User: The target is acyl carrier protein from Synechococcus sp., which carries growing acyl chains during fatty acid synthesis. Where does this 69-residue minibinder sit on it?

Target sequence: MSQEILEKVRSIVAEQLSVDAAEVKPESNFQNDLGADSLDTVELVMALEEAFDIEIPDEAAEGIATVGDAVSYIQEKKG

Starting binder: MSRRERKKQRYIRAFTEYLNARESVSEETAELLIAIIEKLLFEADSDEEVVKTYRALRKIIRAIVKALQ

Here is the predicted structure of the unmutated complex.
């Protein structure tokens, strides 16, 4: 797992969900652990697309439940 | 279905889940709000308009839910 990508994702997630960055771990589930509602998750996906200059199709977005899922997807698209 | 139409459907589904998760929002109120959301998203004619419409609706819907509790 790329530490650079992880730290950038952590920062974005903390800002979008108004949580402490220290609470944001690879195993953290956006909805169950970080309190994201369904509107938060849409906005989070948009923020990640903008930050990494990538496209996250609906099918991929549905598979992104944890911070680690997001990092893995971004690594795959950037690498 | 087009990429734009898939985004509209994802956004509608997100609003539906959000409204249905709220005890302060009756099923009838949720159905009316979703119908309005669908209509407004249907009118968006570009990718930029879809995103702009979603973000405006998110603000409005959150405010309505807050007012109902």
């Amino acid at each position: 797992m790329s530490q650079e990508i992880l730290e950038k994702v952590r920062s974005i997630v903390a800002e979008q969900l108004s949580v402490d960055a220290a609470e944001v771990k690879p195993e953290s589930n956006f909805q169950n652990d970080l309190g994201a509602d369904s509107l938060d998750t849409v906005e989070l996906v948009m923020a990640l697309e903008e930050a990494f200059d990538i496209e996250i199709p609906d099918e991929a977005a549905e598979g992104i439940a944890t911070v680690g899922d997001a990092v893995s997807y971004i690594q795959e698209k950037k690498g | 279905m087009s990429r734009r139409e898939r985004k509209k459907q994802r956004y509608i589904r997100a609003f539906t889940e959000y409204l249905n998760a709220r005890e302060s929002v009756s099923e009838e109120t949720a159905e009316l709000l979703i119908a309005i959301i669908e209509k407004l998203l249907f009118e968006a004619d570009s990718d930029e308009e879809v995103v702009k419409t979603y973000r405006a609706l998110r603000k409005i819907i959150r405010a309505i839910v807050k007012a109902l509790q």

Model: It covers a mostly helical site where the target's hydrophobic Leu39, Val42 and Met46 lie beside Ser38, among acidic residues including Asp37, Asp40, Glu43, Glu50 and Asp58. The binder faces them with helices 1 and 3. All structures and outcomes here are computed predictions, not laboratory measurements.

User: Taking the best design so far as the parent, what do the binder substitutions Arg58→Asn and Arg62→Asn do?

Model: They are predicted to be neutral, so the parent stays. On helix 3, position 58 keeps target Leu39 but loses Glu43, and position 62 gives up salt bridges to target Asp37 and Asp40. Those bridges appear dispensable.

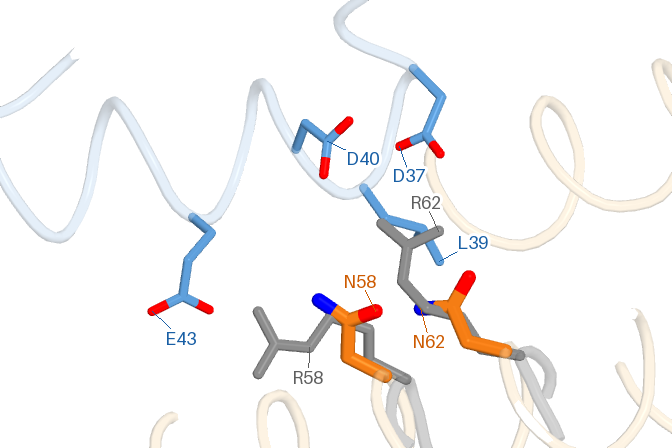
Arg58→Asn and Arg62→Asn, with old side chains in gray, new ones in orange, and target Asp37, Leu39, Asp40 and Glu43 in blue. The close-ups each come from a single predicted structure, whose polar contacts are dashed; the discussion ignores those that don't recur across predictions.

User: What about Glu17→Gln with Tyr18→Arg?

Model: This mutant is a far poorer predicted binder. In the parent's helix 1, Tyr18 rests against target Asp37 and Leu39, while Glu17 grazes target Ser38. The mutant cannot be placed reliably, so lost ring packing is only a possible cause.

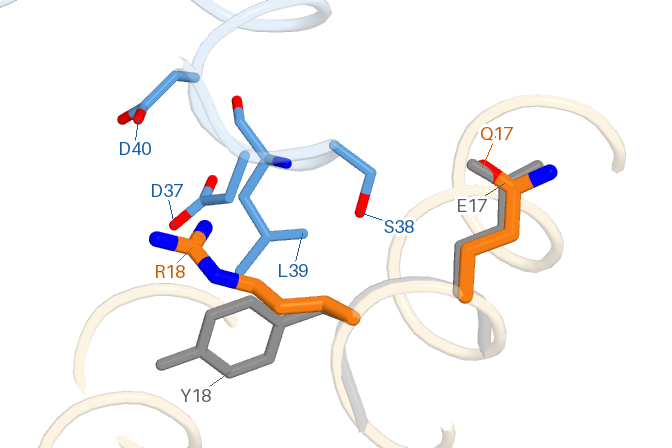
Tyr18→Arg and Glu17→Gln, overlaid on the parent's pose, near target Asp37, Ser38 and Leu39.

User: And Arg6→Tyr with Arg55→Lys?

Model: It ranks lower. Position 6 only brushes target Asp58 either way. Binder Arg55 forms salt bridges with target Glu43 and Glu50, whereas lysine holds no stable contact, suggesting that arginine's reach and broad charged group matter.

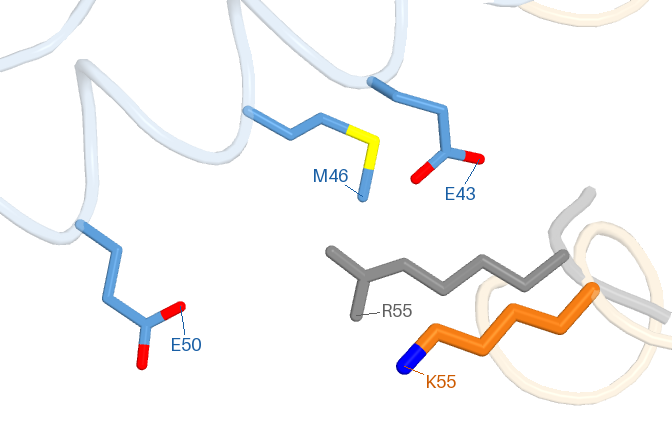
Arg55→Lys beside target Glu43, Met46 and Glu50.

User: How do Arg10→Tyr and Tyr54→Ala fare?

Model: They are predicted to impair binding. Position 10 loses its salt bridge to target Asp58 while adding contacts with Val42 and Ala61. Binder Tyr54 lies across the target's hydrophobic patch and hydrogen-bonds to the Leu39 backbone, but alanine scarcely reaches Met46. Either loss could be responsible.

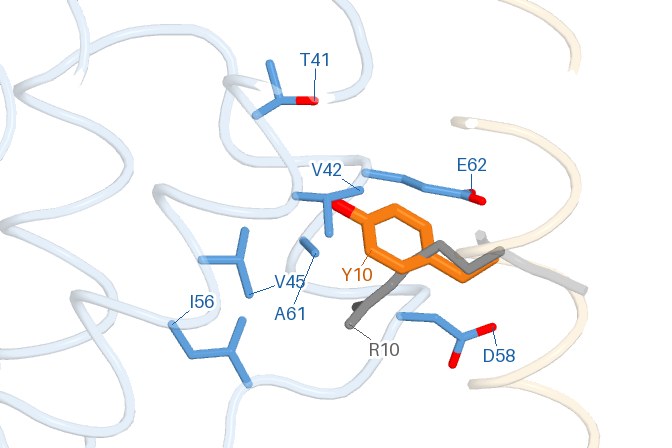
Arg10→Tyr near target Val42, Asp58 and Ala61.

User: What happens with Arg10→Glu and Phe15→Trp?

Model: The mutant is predicted to bind far worse and has no dependable pose. Glutamate may repel target Asp58, the arginine's former partner, and tryptophan may be too bulky where Phe15 meets target Leu39.

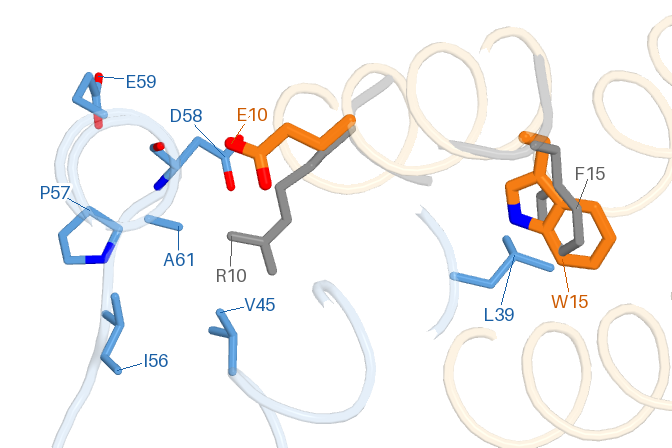
Arg10→Glu and Phe15→Trp, overlaid on the parent's pose, with target Leu39 and Asp58.

User: And Lys7→Arg with Tyr11→Arg?

Model: This pair is predicted to be deleterious. Arg7 and Arg11 gain salt bridges to target Glu49 and Glu43, respectively, but positions 11 and 54 both lose target Val42, and binder Arg22 loses its bridge to target Asp37. The new charge pairs apparently cannot make up for these losses.

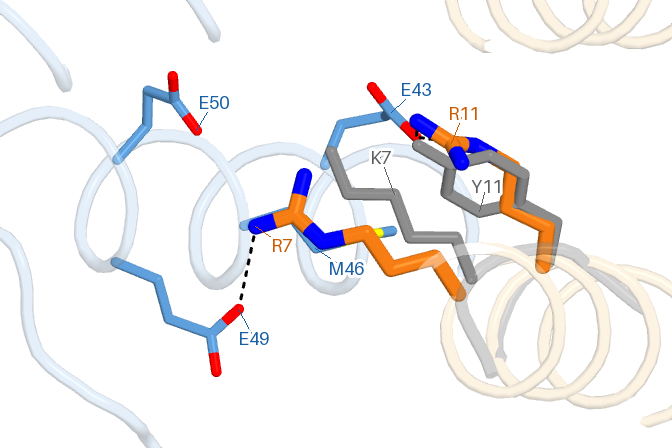
Lys7→Arg and Tyr11→Arg, with the parent overlaid on the mutant's pose, near target Glu43, Met46 and Glu49.

User: What about Arg10→Thr with Tyr18→Phe?

Model: It ranks higher and becomes the parent. Thr10 hydrogen-bonds to target Asp58, while binder Lys7 takes over the salt bridge and Arg55 gains contact with target Met46. Phe18 keeps the tyrosine's contacts with target Asp37, Ser38 and Leu39, so the hydroxyl seems unnecessary. Neither substitution can be credited alone.

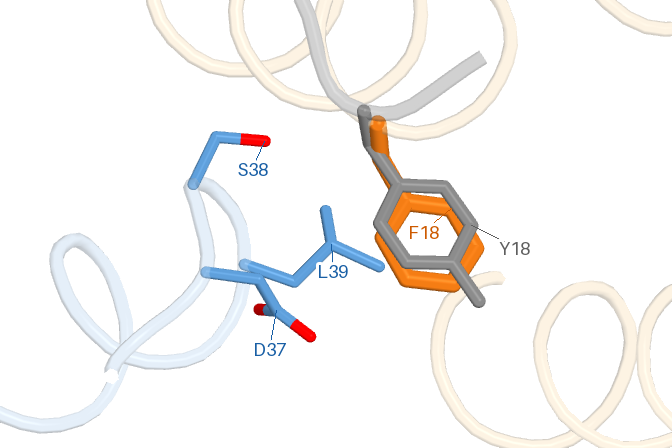
Tyr18→Phe beside target Asp37, Ser38 and Leu39.

User: How do Ala14→Asn and Phe15→Trp compare with that parent?

Model: They rank far lower, with no trustworthy pose. Ala14 sits against target Ser38 and Phe15 against target Leu39, so larger residues may crowd the interface. Both Trp15 mutants lack a reliable pose, which casts suspicion on tryptophan without isolating it.

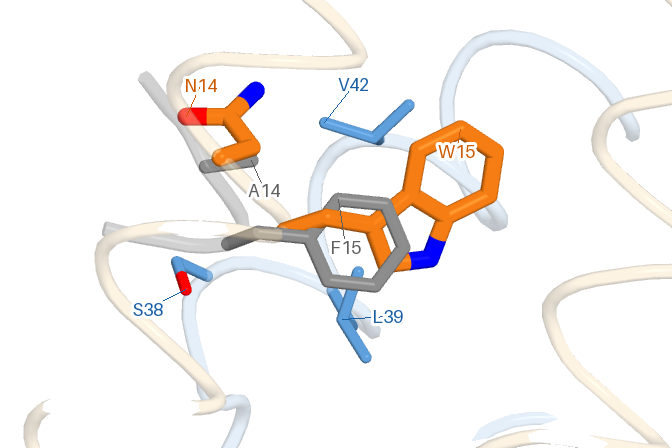
Ala14→Asn and Phe15→Trp near target Ser38, Leu39 and Val42.

User: And Tyr11→Arg with Arg58→Lys?

Model: The mutant is a much poorer predicted binder. Lys58 still meets target Leu39, but Arg11 only skims target Val42, where the ring sits in the parent. Binder Lys7 also loses target Asp58, and Arg62 loses target Leu39. A charge at position 11 again seems ill suited to this nonpolar surface.

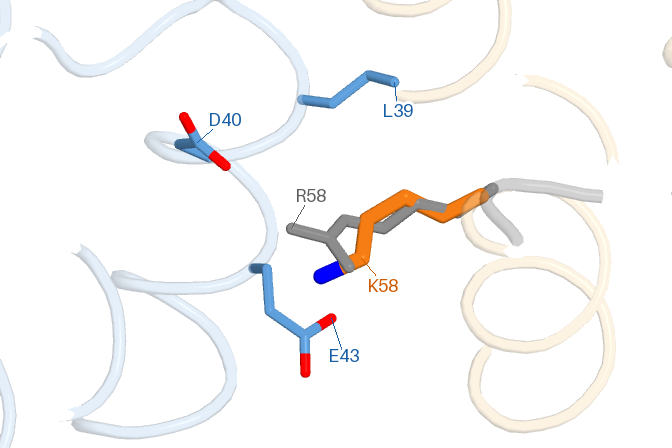
Arg58→Lys beside target Leu39, Asp40 and Glu43.

User: What do Tyr54→Val and Arg62→Tyr do?

Model: The ranking is about the same, and the parent stays. Val54 keeps target Met46 but loses Val42, while binder Arg58 takes over the hydrogen bond to the target's Leu39 backbone. Tyr62 replaces the salt bridges to target Asp37 and Asp40 with hydrogen bonds. These exchanges may balance out.

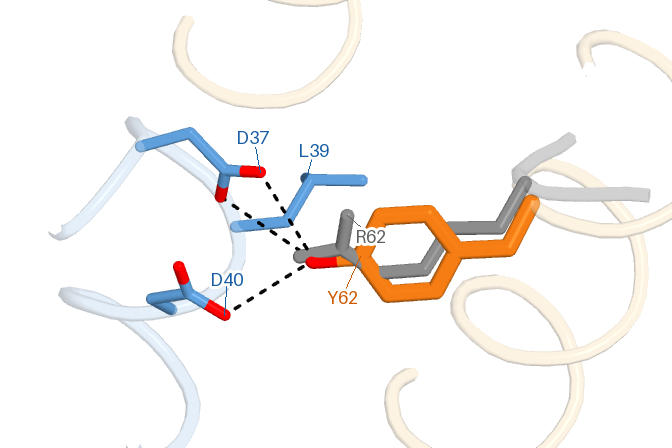
Arg62→Tyr near target Asp37, Leu39 and Asp40.

User: What about Ala14→His with Glu17→His?

Model: It is predicted to bind worse. His14 adds hydrogen bonds to target Ser38 and touches Val42, and His17 settles against that serine, but binder Phe18 loses its backbone hydrogen bond there. Extra bulk may disturb how helix 1 sits.

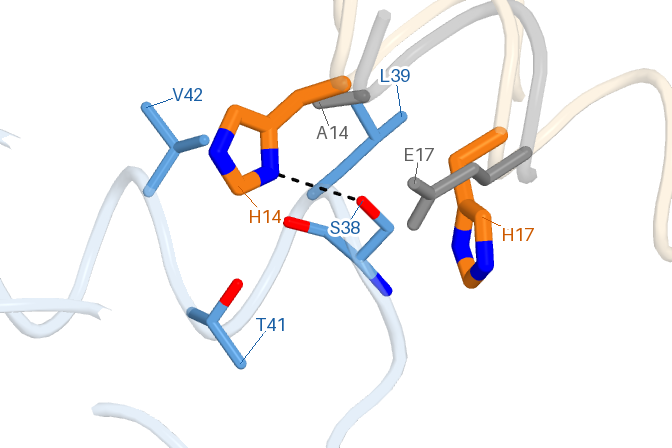
Ala14→His and Glu17→His beside target Ser38 and Val42.

User: And Tyr11→His with Phe15→Leu?

Model: These are predicted to be strongly deleterious. His11 still touches target Val42 and Leu15 target Leu39, though Phe18 loses its backbone bond to target Ser38. Smaller side chains may cover the patch less fully, but the contacts hardly explain so large a drop.

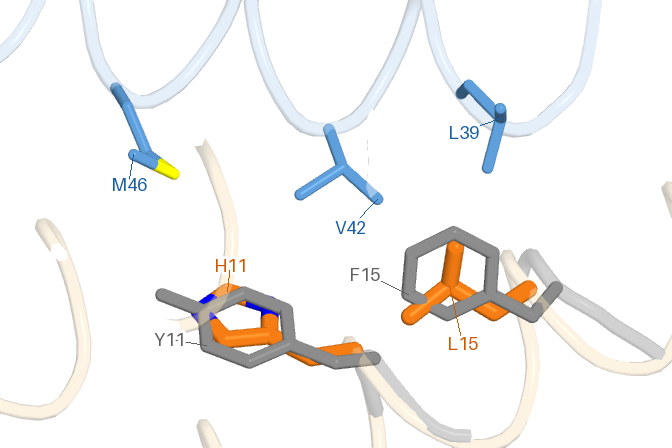
Tyr11→His and Phe15→Leu with target Leu39, Val42 and Met46.

User: How about Phe18→Val with Arg62→Leu?

Model: Predicted binding is essentially unchanged, so neither is kept. Val18 still lies against target Asp37 and Leu39, suggesting that a smaller hydrophobic residue can serve. Position 62 loses its salt bridges and several backbone hydrogen bonds disappear, perhaps offset by new bonds from Glu17 to target Ser38 and from Tyr54 to target Glu43.

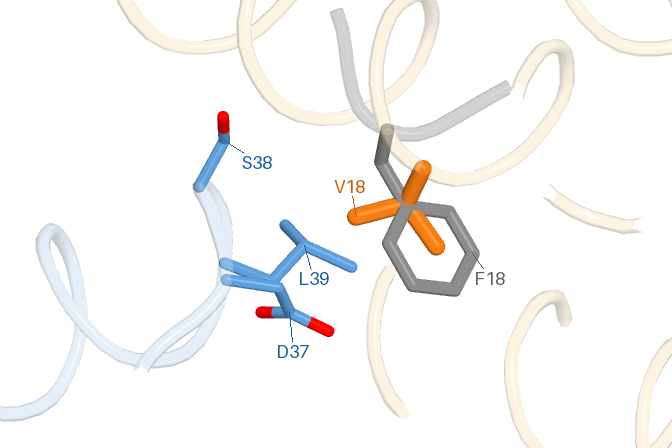
Phe18→Val near target Asp37, Ser38 and Leu39.

User: What happens with Tyr11→Phe and Ala56→Glu?

Model: They are predicted to improve binding, and both carry forward. Phe11 reaches target Met46 as well as Val42, although Lys7 loses target Asp58 and Arg55 loses target Met46. A wholly nonpolar ring plausibly suits this patch. Glu56 has no stable target contact but could contribute indirectly.

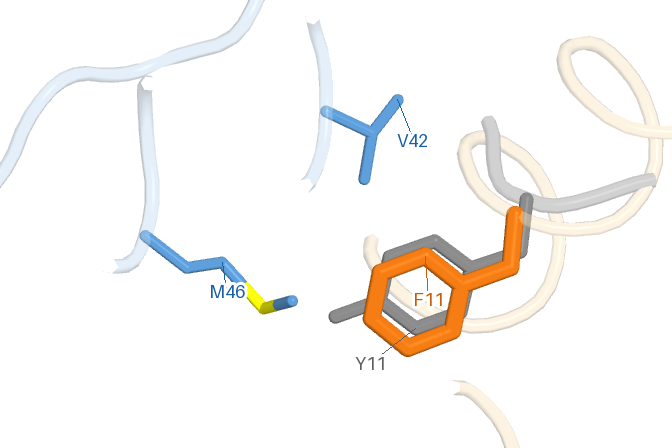
Tyr11→Phe beside target Val42 and Met46.

User: And Phe11→Leu with Arg13→Pro?

Model: That mutant ranks far lower. Leu11 keeps target Val42 but loses Met46, and position 13 loses a glancing contact with target Asp58. Proline may also distort helix 1, so leucine's share is uncertain.

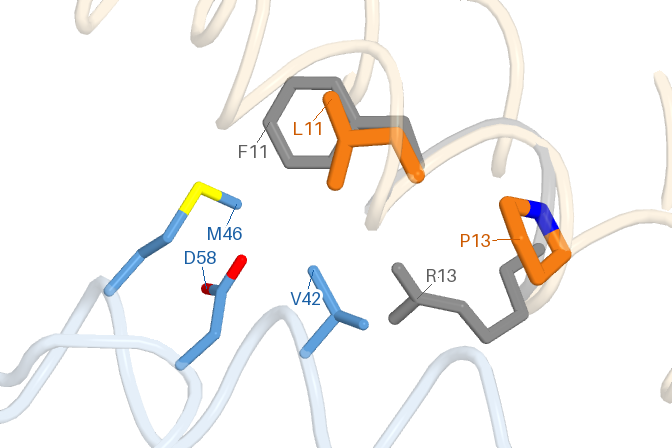
Phe11→Leu and Arg13→Pro with target Val42, Met46 and Asp58.

User: What about Lys39→Arg with Arg62→Lys?

Model: This is a better predicted binder and becomes the parent. Lys62 retains the salt bridges to target Asp37 and Asp40 and adds contact with Leu39, probably through its flexible hydrocarbon stem. Binder position 39, on helix 2, makes no lasting target contact either way, although its contribution cannot be separated.

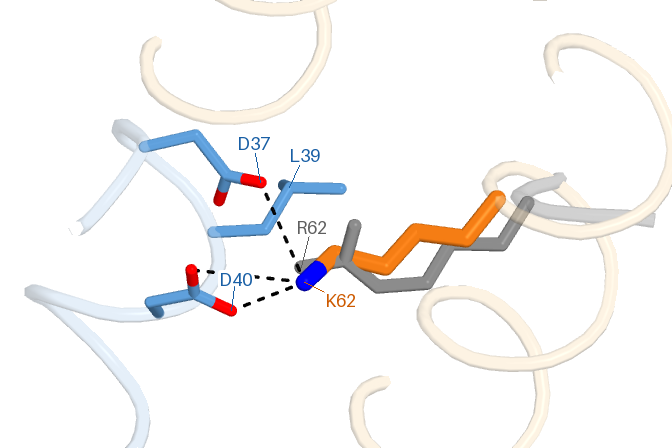
Arg62→Lys beside target Asp37, Leu39 and Asp40.

User: How do Glu17→Gln and Phe18→Gln fare?

Model: They are predicted to impair binding severely. Position 17 still grazes target Ser38. Gln18 keeps the ring's partners and adds a hydrogen bond to target Asp37, while binder Ile61 replaces Lys62 against target Leu39. The contacts explain little, but a polar amide may be poor cover for that leucine.

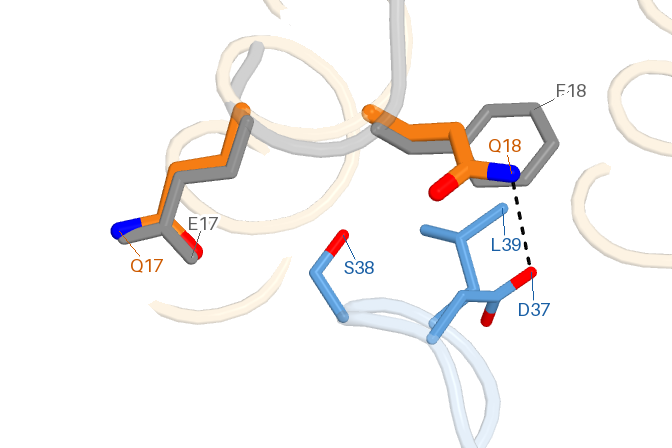
Phe18→Gln and Glu17→Gln near target Asp37, Ser38 and Leu39.

User: Which design is best overall?

Model: The one carrying Arg10→Thr, Tyr11→Phe, Tyr18→Phe, Lys39→Arg, Ala56→Glu and Arg62→Lys. It ranks far higher than the start and has a confidently predicted interface.

Its sequence: MSRRERKKQTFIRAFTEFLNARESVSEETAELLIAIIERLLFEADSDEEVVKTYRELRKIIKAIVKALQ

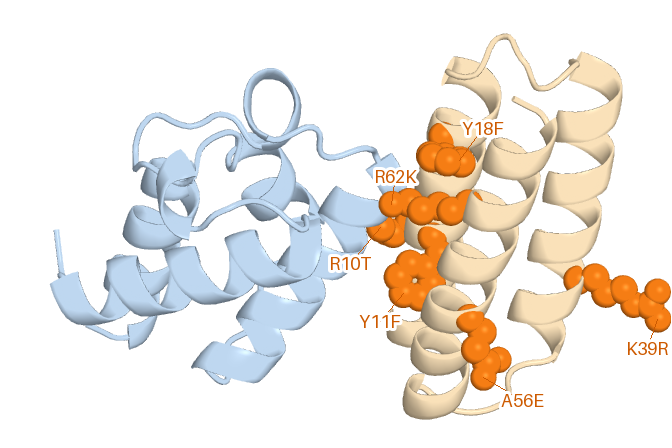
The final complex, with the target pale blue, the binder pale orange and the substituted side chains as orange spheres.

User: What does this target want from a binder?

Model: The predictions favor nonpolar cover for target Leu39, Val42 and Met46, supplied by binder Phe11, Phe15, Phe18, Val51 and Tyr54, with a small Ala14 against target Ser38. Valine appears tolerable at 18 or 54. Around that core, they favor Thr10 facing target Asp58, Arg55 pairing with target Glu43 and Glu50, and Arg58 and Lys62 near target Asp40, though position 62 accepts varied side chains.

Because the substitutions come in pairs, individual effects remain inferences. With that caveat, the predictions disfavor arginine or histidine at 11, arginine or glutamine at 18, extra bulk at 14 or 15, glutamate at 10, lysine at 55 and proline within helix 1. Added polar contacts do not appear to compensate for disturbing the hydrophobic core.